# Mutational analysis of a minibinder against a UPF0033 domain-containing protein

The target is a UPF0033 domain-containing protein from *Ostreibacterium oceani*.

Target sequence: MPHAAETQTEPHCEPLCDGQATPFADETITEIVDARGLICPLPVLKTRLALSTMQSGQCVQVMATDATSQDDMPVFAELTGHTLRKKTTLHENGQAVFVYLFEAK

Starting binder: SEIEEMLEIFLQMLKRKGKIDDEELEKLQKEFLKSLKSDDYKEYVEAFIRHIKENGLDDEMIEYQIKQFVEFLEEKMQ

Folding the sequences together gives this model.
């Protein structure tokens, strides 16, 4: 259990369990879009498809690894009227994962 | 249509990145939709890439992004 930097009282677990909460735990998520490994424009287009099947007010969580998604997602929200409610960055196995929460218009 | 909306989204993203302006966007959208009516996947990919290059965007990454966009449309249409 001990790690190089830790004391004997703080056991650590999986990469996302070291004190970080899951993203958007207090949100009701209707669908999850996994766009990790995809490049522009695919993360936005997959998000658009998920939102097209949702009722107003429902939310989708989107996961992407393409850093340009950080510029693309706000543009997409402006163009379509969907709301980009939250965004955060997680790390999975040393890779940045950009996570977005969209609310359907 | 869904295809028209997805094309608009892609072209607007290119515009926001400074790759094309409003006049180029309208031209590219019109020419792509015209090519799409041919029902020839290879033909409309080539036409789209050609129009992007003619508007000064000779960029390998953009060409790759266009191919990803078209491949996505084909999967969606099936």
């Amino acid at each position: 259990m001990p790690h190089a930097a830790e004391t004997q009282t703080e056991p650590h677990c999986e990469p996302l369990c070291d004190g970080q909460a899951t993203p958007f735990a207090d949100e009701t998520i209707t669908e999850i879009v996994d766009a990790r490994g995809l490049i522009c424009p695919l993360p936005v287009l997959k998000t658009r498809l998920a939102l097209s099947t949702m009722q107003s007010g429902q939310c989708v969580q989107v996961m992407a690894t393409d850093a340009t998604s950080q510029d693309d997602m706000p543009v997409f929200a402006e163009l379509t009227g969907h709301t980009l409610r939250k965004k955060t960055t997680l790390h999975e196995n040393g890779q940045a994962v950009f996570v977005y929460l969209f609310e359907a218009k | 249509s869904e295809i028209e909306e997805m094309l608009e989204i892609f072209l607007q993203m290119l515009k926001r990145k400074g790759k094309i302006d409003d006049e180029e966007l309208e031209k590219l959208q019109k020419e792509f939709l015209k090519s799409l009516k041919s029902d020839d996947y290879k033909e409309y990919v080539e036409a789209f890439i050609r129009h992007i290059k003619e508007n000064g965007l000779d960029d390998e990454m953009i060409e790759y992004q266009i191919k990803q966009f078209v491949e996505f449309l084909e999967e969606k249409m099936q």

All structures and outcomes below are computational predictions, and none has been measured experimentally.

## Step 1: M6→D and Q65→N

Predicted affinity decreases sharply when M6→D and Q65→N enter the template (the best design so far, here the starting binder). Binder M6, in helix 1, lies against target L45 and R48, while Q65, in helix 4, meets target C40. The variant cannot be placed reliably, so neither mutation can be singled out. Both are discarded.

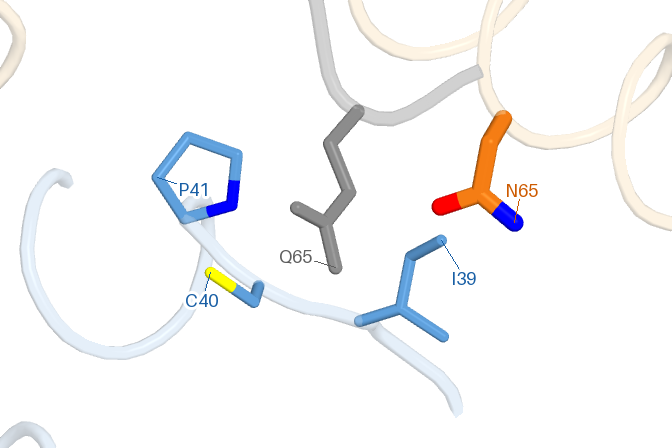
Q65→N laid onto the earlier pose near target I39, C40 and P41, with the old side chain gray, the new one orange and target residues blue. Dashes in these pictures mark polar contacts in a single prediction; the discussion ignores those that don't recur across predictions.

## Step 2: M13→F and R16→P

Together, M13→F and R16→P are computed to be highly unfavorable. In helix 1, M13 contacts target P41, V44 and D72, and R16 touches target V75 and forms a salt bridge with E78. No dependable pose emerges. Proline removes the charge and may distort the helix, although phenylalanine's bulk could also contribute. The template stands.

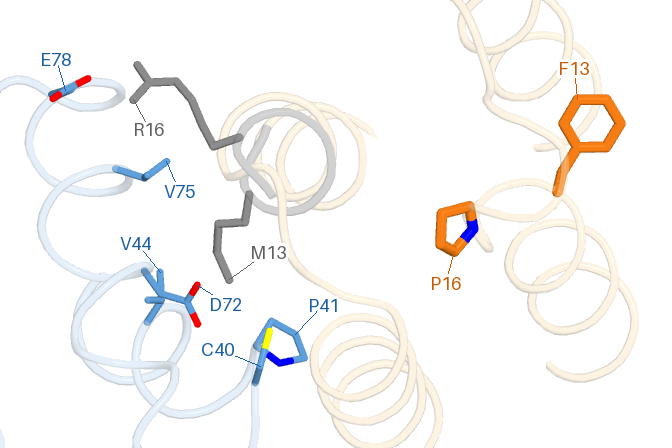
M13→F and R16→P on the earlier pose, with target P41, V44, D72, V75 and E78.

## Step 3: E5→M and F72→Y

With E5→M and F72→Y, the design is far less likely to bind, by the model, and is dropped. Binder E5 pairs with target R48, and F72, in helix 4, rests on target L42, L45 and L49. The new pose is uncertain, but losing a salt bridge and bringing a hydroxyl among leucines are both plausible costs.

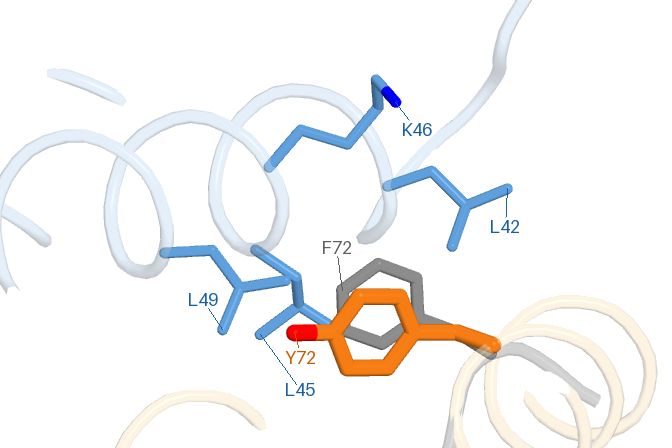
F72→Y on the earlier pose, with target L42, L45, K46 and L49.

## Step 4: M13→L and K76→Q

Predicted affinity increases with M13→L and K76→Q. Binder L13 keeps target D72 and exchanges P41 and V44 for V75. In helix 4, Q76 only grazes target L49, which K76 lay against. Leucine is less flexible than methionine and may fit this largely nonpolar patch at lower entropic cost, though its contribution is not isolated. This variant becomes the template.

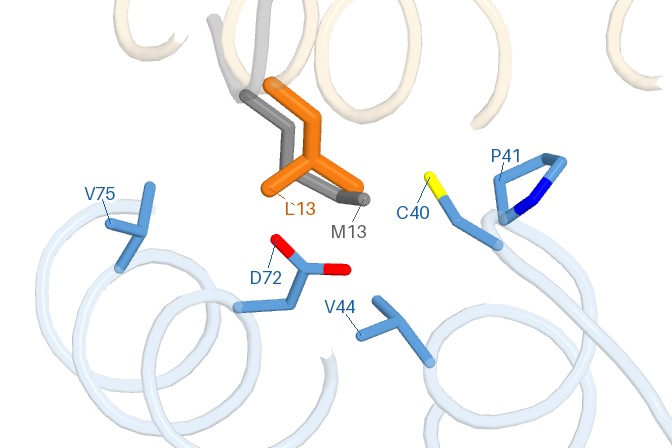
M13→L with target C40, P41, V44, D72 and V75.

## Step 5: E2→D and L13→H

E2→D with L13→H is predicted to be strongly deleterious. The binder adopts another pose: position 2 loses its salt bridge to target R48, position 13 leaves target D72 and V75, and neither finds a lasting partner. Aspartate's shorter reach or histidine's polarity may be responsible. Neither is kept.

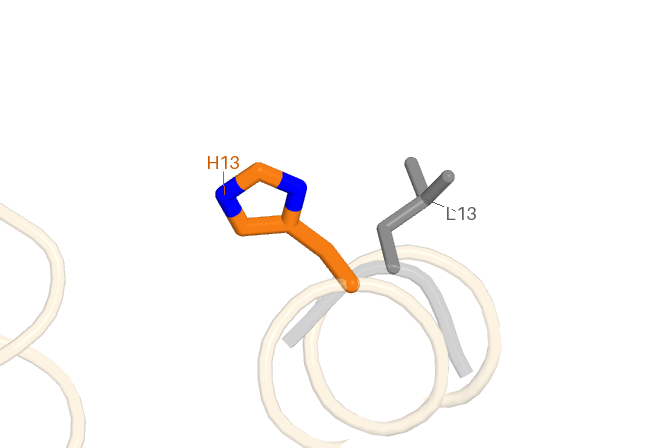
L13→H, with the old binder laid onto the new pose.

## Step 6: E2→A and Y64→Q

The pair E2→A and Y64→Q is predicted to be roughly neutral, leaving the template unchanged. Binder A2 scarcely reaches target R48, while Q64, in helix 4, preserves tyrosine's contact with target I39. Unless the effects cancel, neither the E2 salt bridge nor the Y64 ring appears essential.

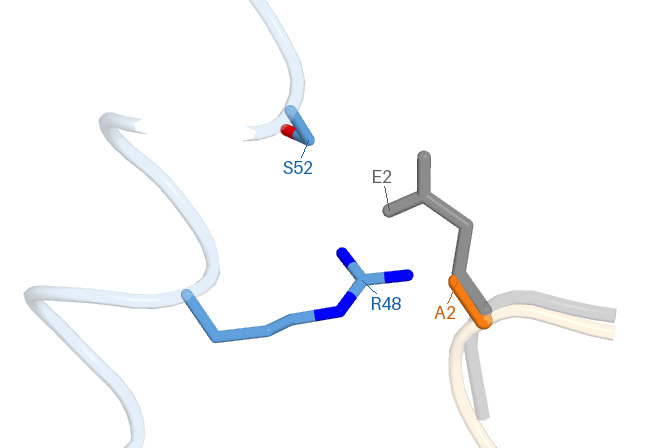
E2→A with target R48 and S52.

## Step 7: R16→K and Q68→S

R16→K and Q68→S leave predicted affinity about the same. Binder K16 still meets target V75 but lacks the bridge to E78. In helix 4, S68 retains target L42 and adds I39. The bridge may be dispensable, or its loss may be offset. The template is retained.

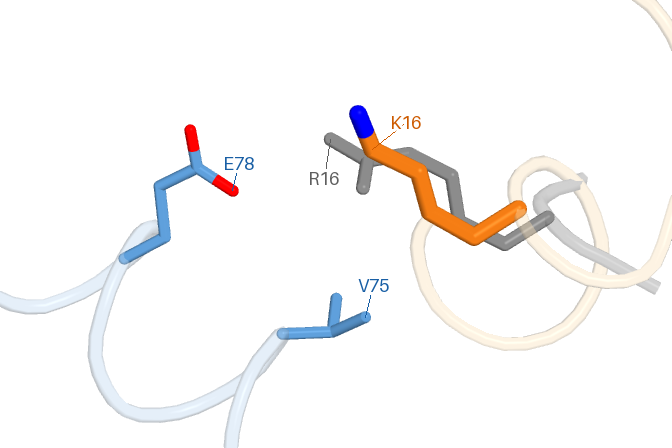
R16→K with target V75 and E78.

## Step 8: E5→S and F10→P

Introducing E5→S and F10→P is computed to be very unfavorable. The pose changes, and neither new residue holds onto the target, whereas E5 had bridged to target R48 and F10 had covered target P41. Proline probably disrupts helix 1 besides removing an aromatic contact. The pair is rejected.

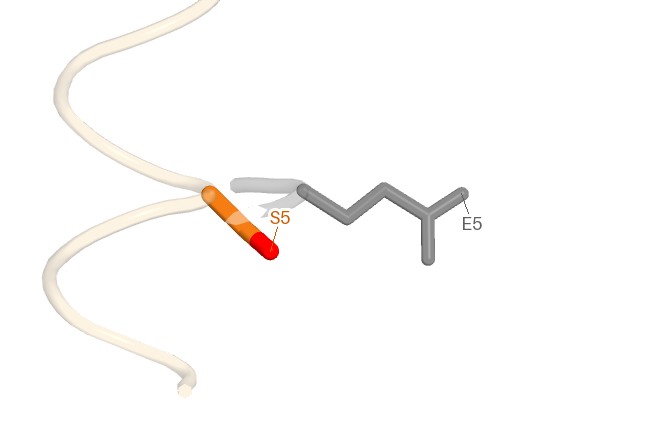
E5→S, with the old binder superimposed on the new pose.

## Step 9: Q12→A and L13→N

A large decrease in predicted affinity follows Q12→A and L13→N. The binder sits differently, with position 12 parted from target L79 and position 13 from target D72 and V75. As in step 5, a polar replacement for L13 accompanies a changed pose, suggesting a preference for a hydrophobic side chain. The template stays.

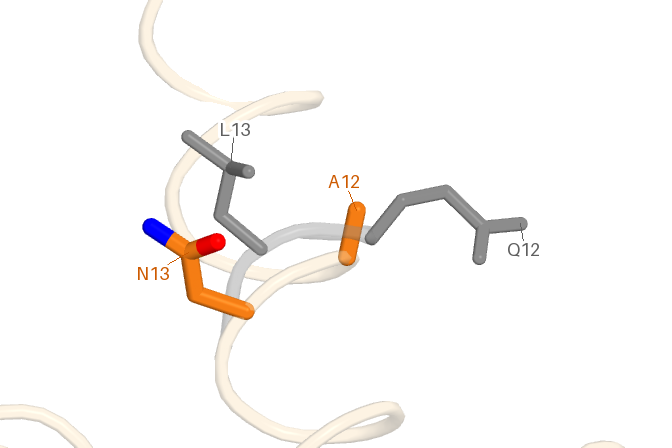
L13→N and Q12→A, with the old binder laid onto the new pose.

## Step 10: F10→Q and Q76→Y

By the model, F10→Q and Q76→Y make the design much less likely to bind, and both are set aside. Binder F10 contacts target P41, whereas Q76 merely brushes target L49. Although the variant's placement is unresolved, losing the ring at position 10 is a plausible cause, since aromatic faces associate well with proline.

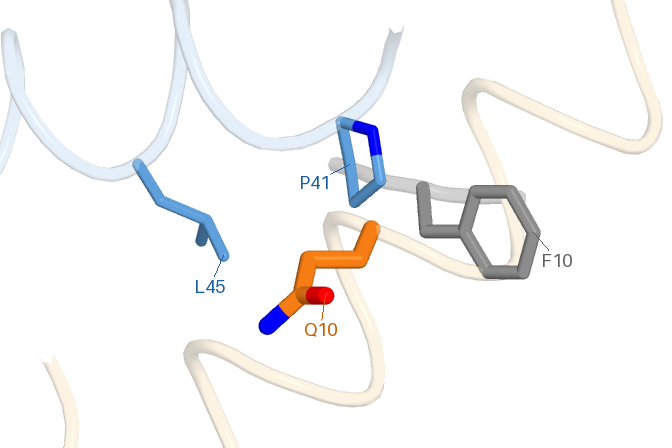
F10→Q with target P41 and L45.

## Step 11: E2→I and Q65→N

E2→I and Q65→N are predicted to be deleterious and are not retained. Binder I2 loses the salt bridge and only skims target R48, L49 and S52. Binder N65 leaves target C40, contacts L38 and I39, and hydrogen-bonds to the backbone of G37 and I39.

Elsewhere, binder M6, I9 and L13 gain target L49, T80 and V44, respectively, while binder Y64 and Q68 lose target I39 and L42. These mixed changes do not clearly explain the decline.

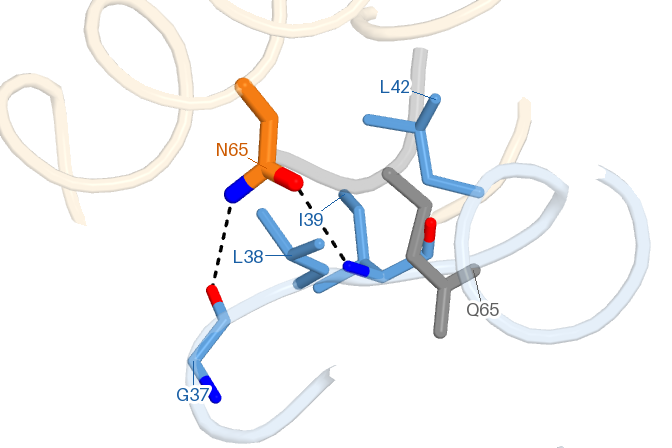
Q65→N with target G37, L38, I39 and L42, the old binder laid onto the new pose.

## Step 12: K17→N and K27→E

Predicted affinity decreases steeply with K17→N and K27→E, so the template is unchanged. Binder K17, in helix 1, forms a salt bridge with target D72, while K27, in helix 2, has no persistent target partner. No reliable pose results. The lost bridge is the more direct explanation, but K27→E could act through the binder's fold or charge.

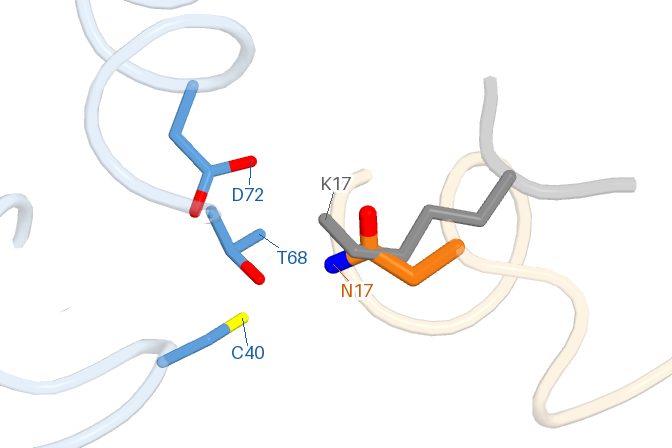
K17→N with target C40, T68 and D72.

## Step 13: M61→E and F69→S

The combination of M61→E and F69→S is computed to be strongly unfavorable and is discarded. In helix 4, M61 lightly touches target I39, and F69 lies against target P41 and L45. The model cannot settle on a pose, perhaps because small, polar serine cannot fill the ring's nonpolar space.

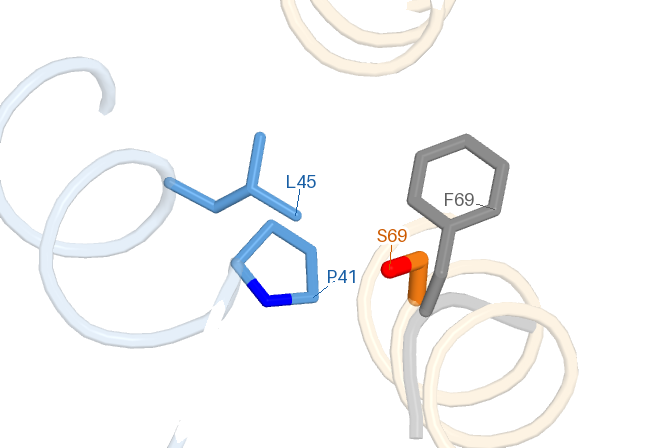
F69→S with target P41 and L45.

## Step 14: E5→W and M6→L

E5→W and M6→L make binding far less likely, by the model. In the template, which is kept, E5 pairs with target R48 and M6 spans target L45 and R48. The variant's pose is uncertain. Bulky tryptophan or branched leucine may fit poorly here, so hydrophobicity alone seems insufficient.

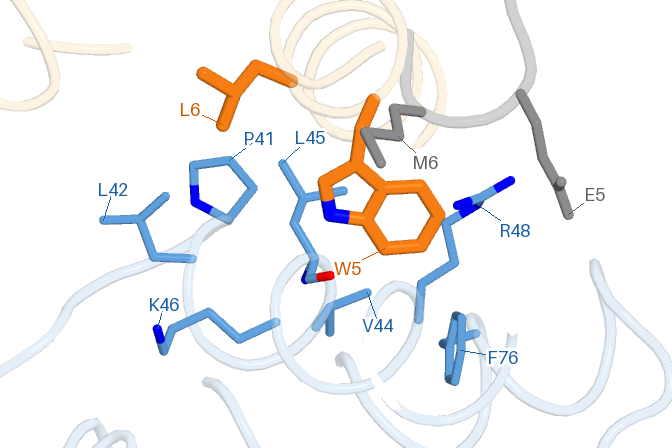
M6→L and E5→W on the earlier pose, with target residues including L45, R48 and F76.

## Step 15: F10→Y and F69→Y

F10→Y and F69→Y are predicted to be severely deleterious, and neither is adopted. Both phenylalanines contact target P41, with F69 also reaching target L45. Adding a hydroxyl to each leaves no trustworthy pose, suggesting that at least one site lacks room or a hydrogen-bonding partner.

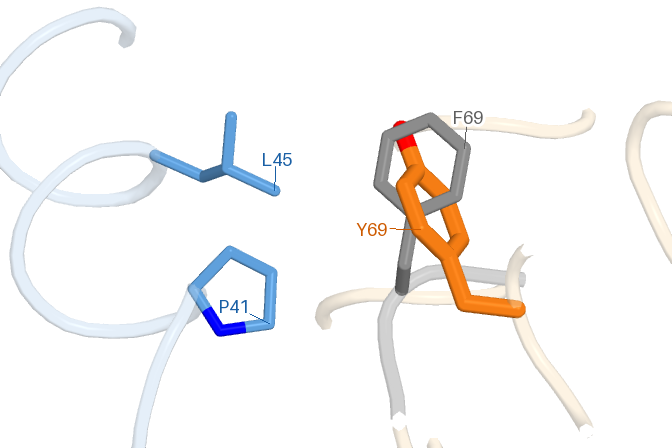
F69→Y with target P41 and L45.

## Step 16: E2→P and S38→K

With E2→P and S38→K, predicted affinity decreases. Binder P2 gives up target R48, and position 38, in helix 2, has no stable target contact before or after. The pose shifts: binder L13 gains target V44, and in helix 3, F48 gains target P41 and H51 hydrogen-bonds to the target C40 backbone. Binder Y64, Q65 and Q68 lose target I39, C40 and L42, respectively, which may outweigh the gains. The template stands.

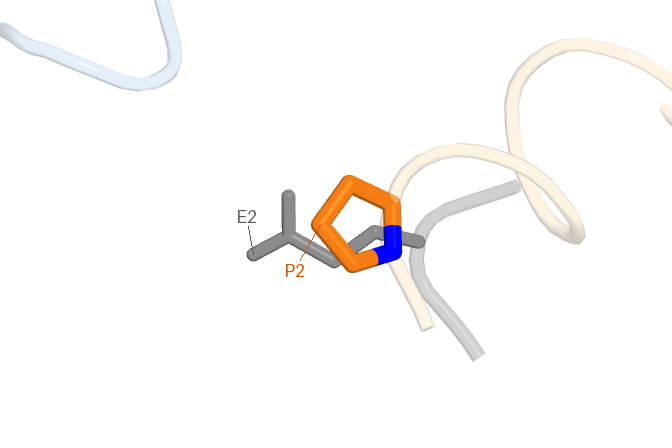
E2→P, with the old binder superimposed on the new pose.

## Step 17: M6→W and Q12→L

M6→W together with Q12→L is computed to be highly unfavorable and is rejected. Binder M6 adjoins target L45 and R48, and Q12 adjoins target L79. Leucine seems chemically compatible with L79, so crowding by tryptophan is the likelier cause, but there is no reliable pose to confirm it.

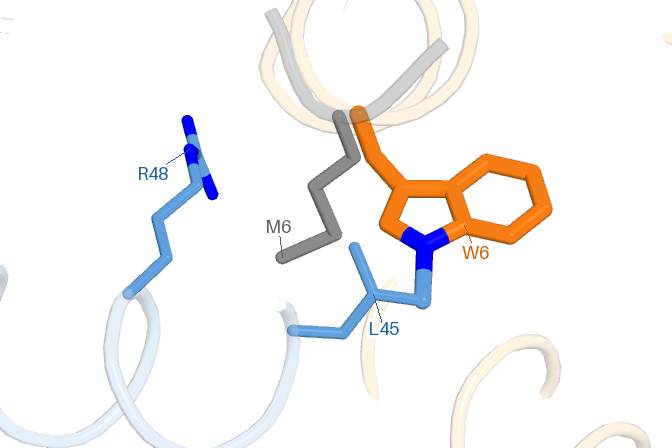
M6→W with target L45 and R48.

## Step 18: M6→D and Q68→A

M6→D and Q68→A are predicted to be beneficial, and the variant becomes the template. Binder D6 keeps target L45 and R48 and forms a salt bridge with R48, as binder E5 loses its own. Binder A68 only grazes target L38 and L42. Binder L13 gains target V44 and binder F48 gains target P41 and L42, while binder Y64 and Q65 release target I39 and C40.

The new charge pair may help, and the smaller alanine may let helix 3 approach. M6→D also appeared in step 1, so its effect seems to depend on the accompanying mutation or the template.

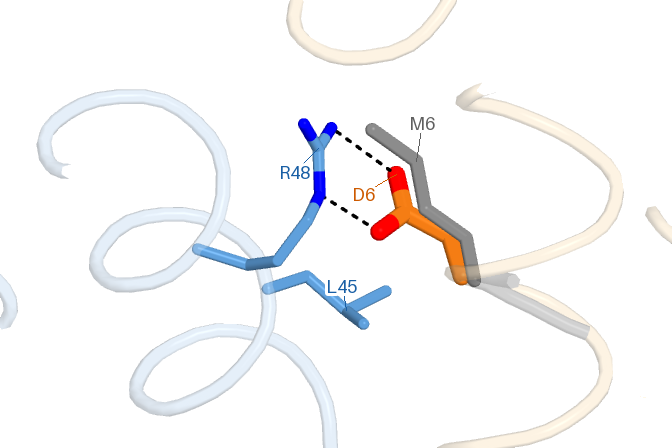
M6→D with target L45 and R48.

## Step 19: K27→R and F72→W

Predicted affinity decreases greatly with K27→R and F72→W, and neither is carried forward. Binder position 27 still has no lasting target contact, and W72 meets the same target residues as F72: L42, L45, K46 and L49. Binder F69 gains target P41 and L45, but binder E2 loses target R48 and binder F48 loses target P41. The larger ring may therefore disturb the fit elsewhere.

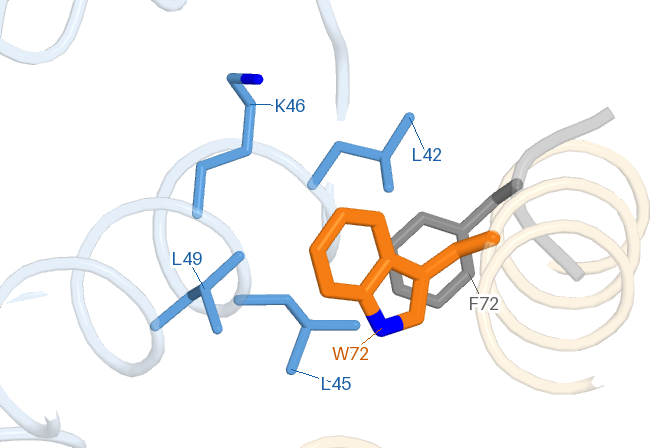
F72→W with target L42, L45, K46 and L49, the old binder laid onto the new pose.

## The design carrying M6→D, M13→L, Q68→A and K76→Q

The best design combines steps 4 and 18. By the model, it is far more likely to bind than the starting binder, and its interface is predicted with confidence.

Final binder: SEIEEDLEIFLQLLKRKGKIDDEELEKLQKEFLKSLKSDDYKEYVEAFIRHIKENGLDDEMIEYQIKAFVEFLEEQMQ

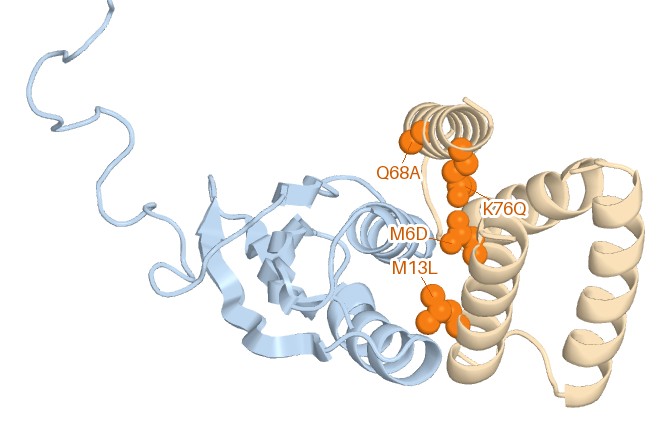
The final complex, with the target pale blue, the binder pale orange and side chains that differ from the start as orange spheres.

The predictions favor a nonpolar center flanked by complementary charges. In helix 1, binder I9, F10 and L13 cover target P41, V44, L45, V75 and F76. Binder F48, F69 and F72 gather around target L42, with F72 extending to L45 and L49. At one edge, acidic binder E2 and D6 pair with target R48, to which binder Q76 also hydrogen-bonds. At the other, basic binder R16 and K17 pair with target E78 and D72. Binder H51 and Q65 hydrogen-bond to the backbone of the target loop from G37 to C40.

Because mutations come in pairs, individual preferences remain inferences. The predictions favor phenylalanine at binder positions 10, 69 and 72, leucine at 13, lysine at 17, and aspartate at 6 together with alanine at 68. They tolerate alanine at 2, lysine at 16 and glutamine at 64 in the combinations tried. They disfavor proline in helix 1, polar residues at 13, tryptophan at 5 or 6, and polar or larger replacements for those phenylalanines.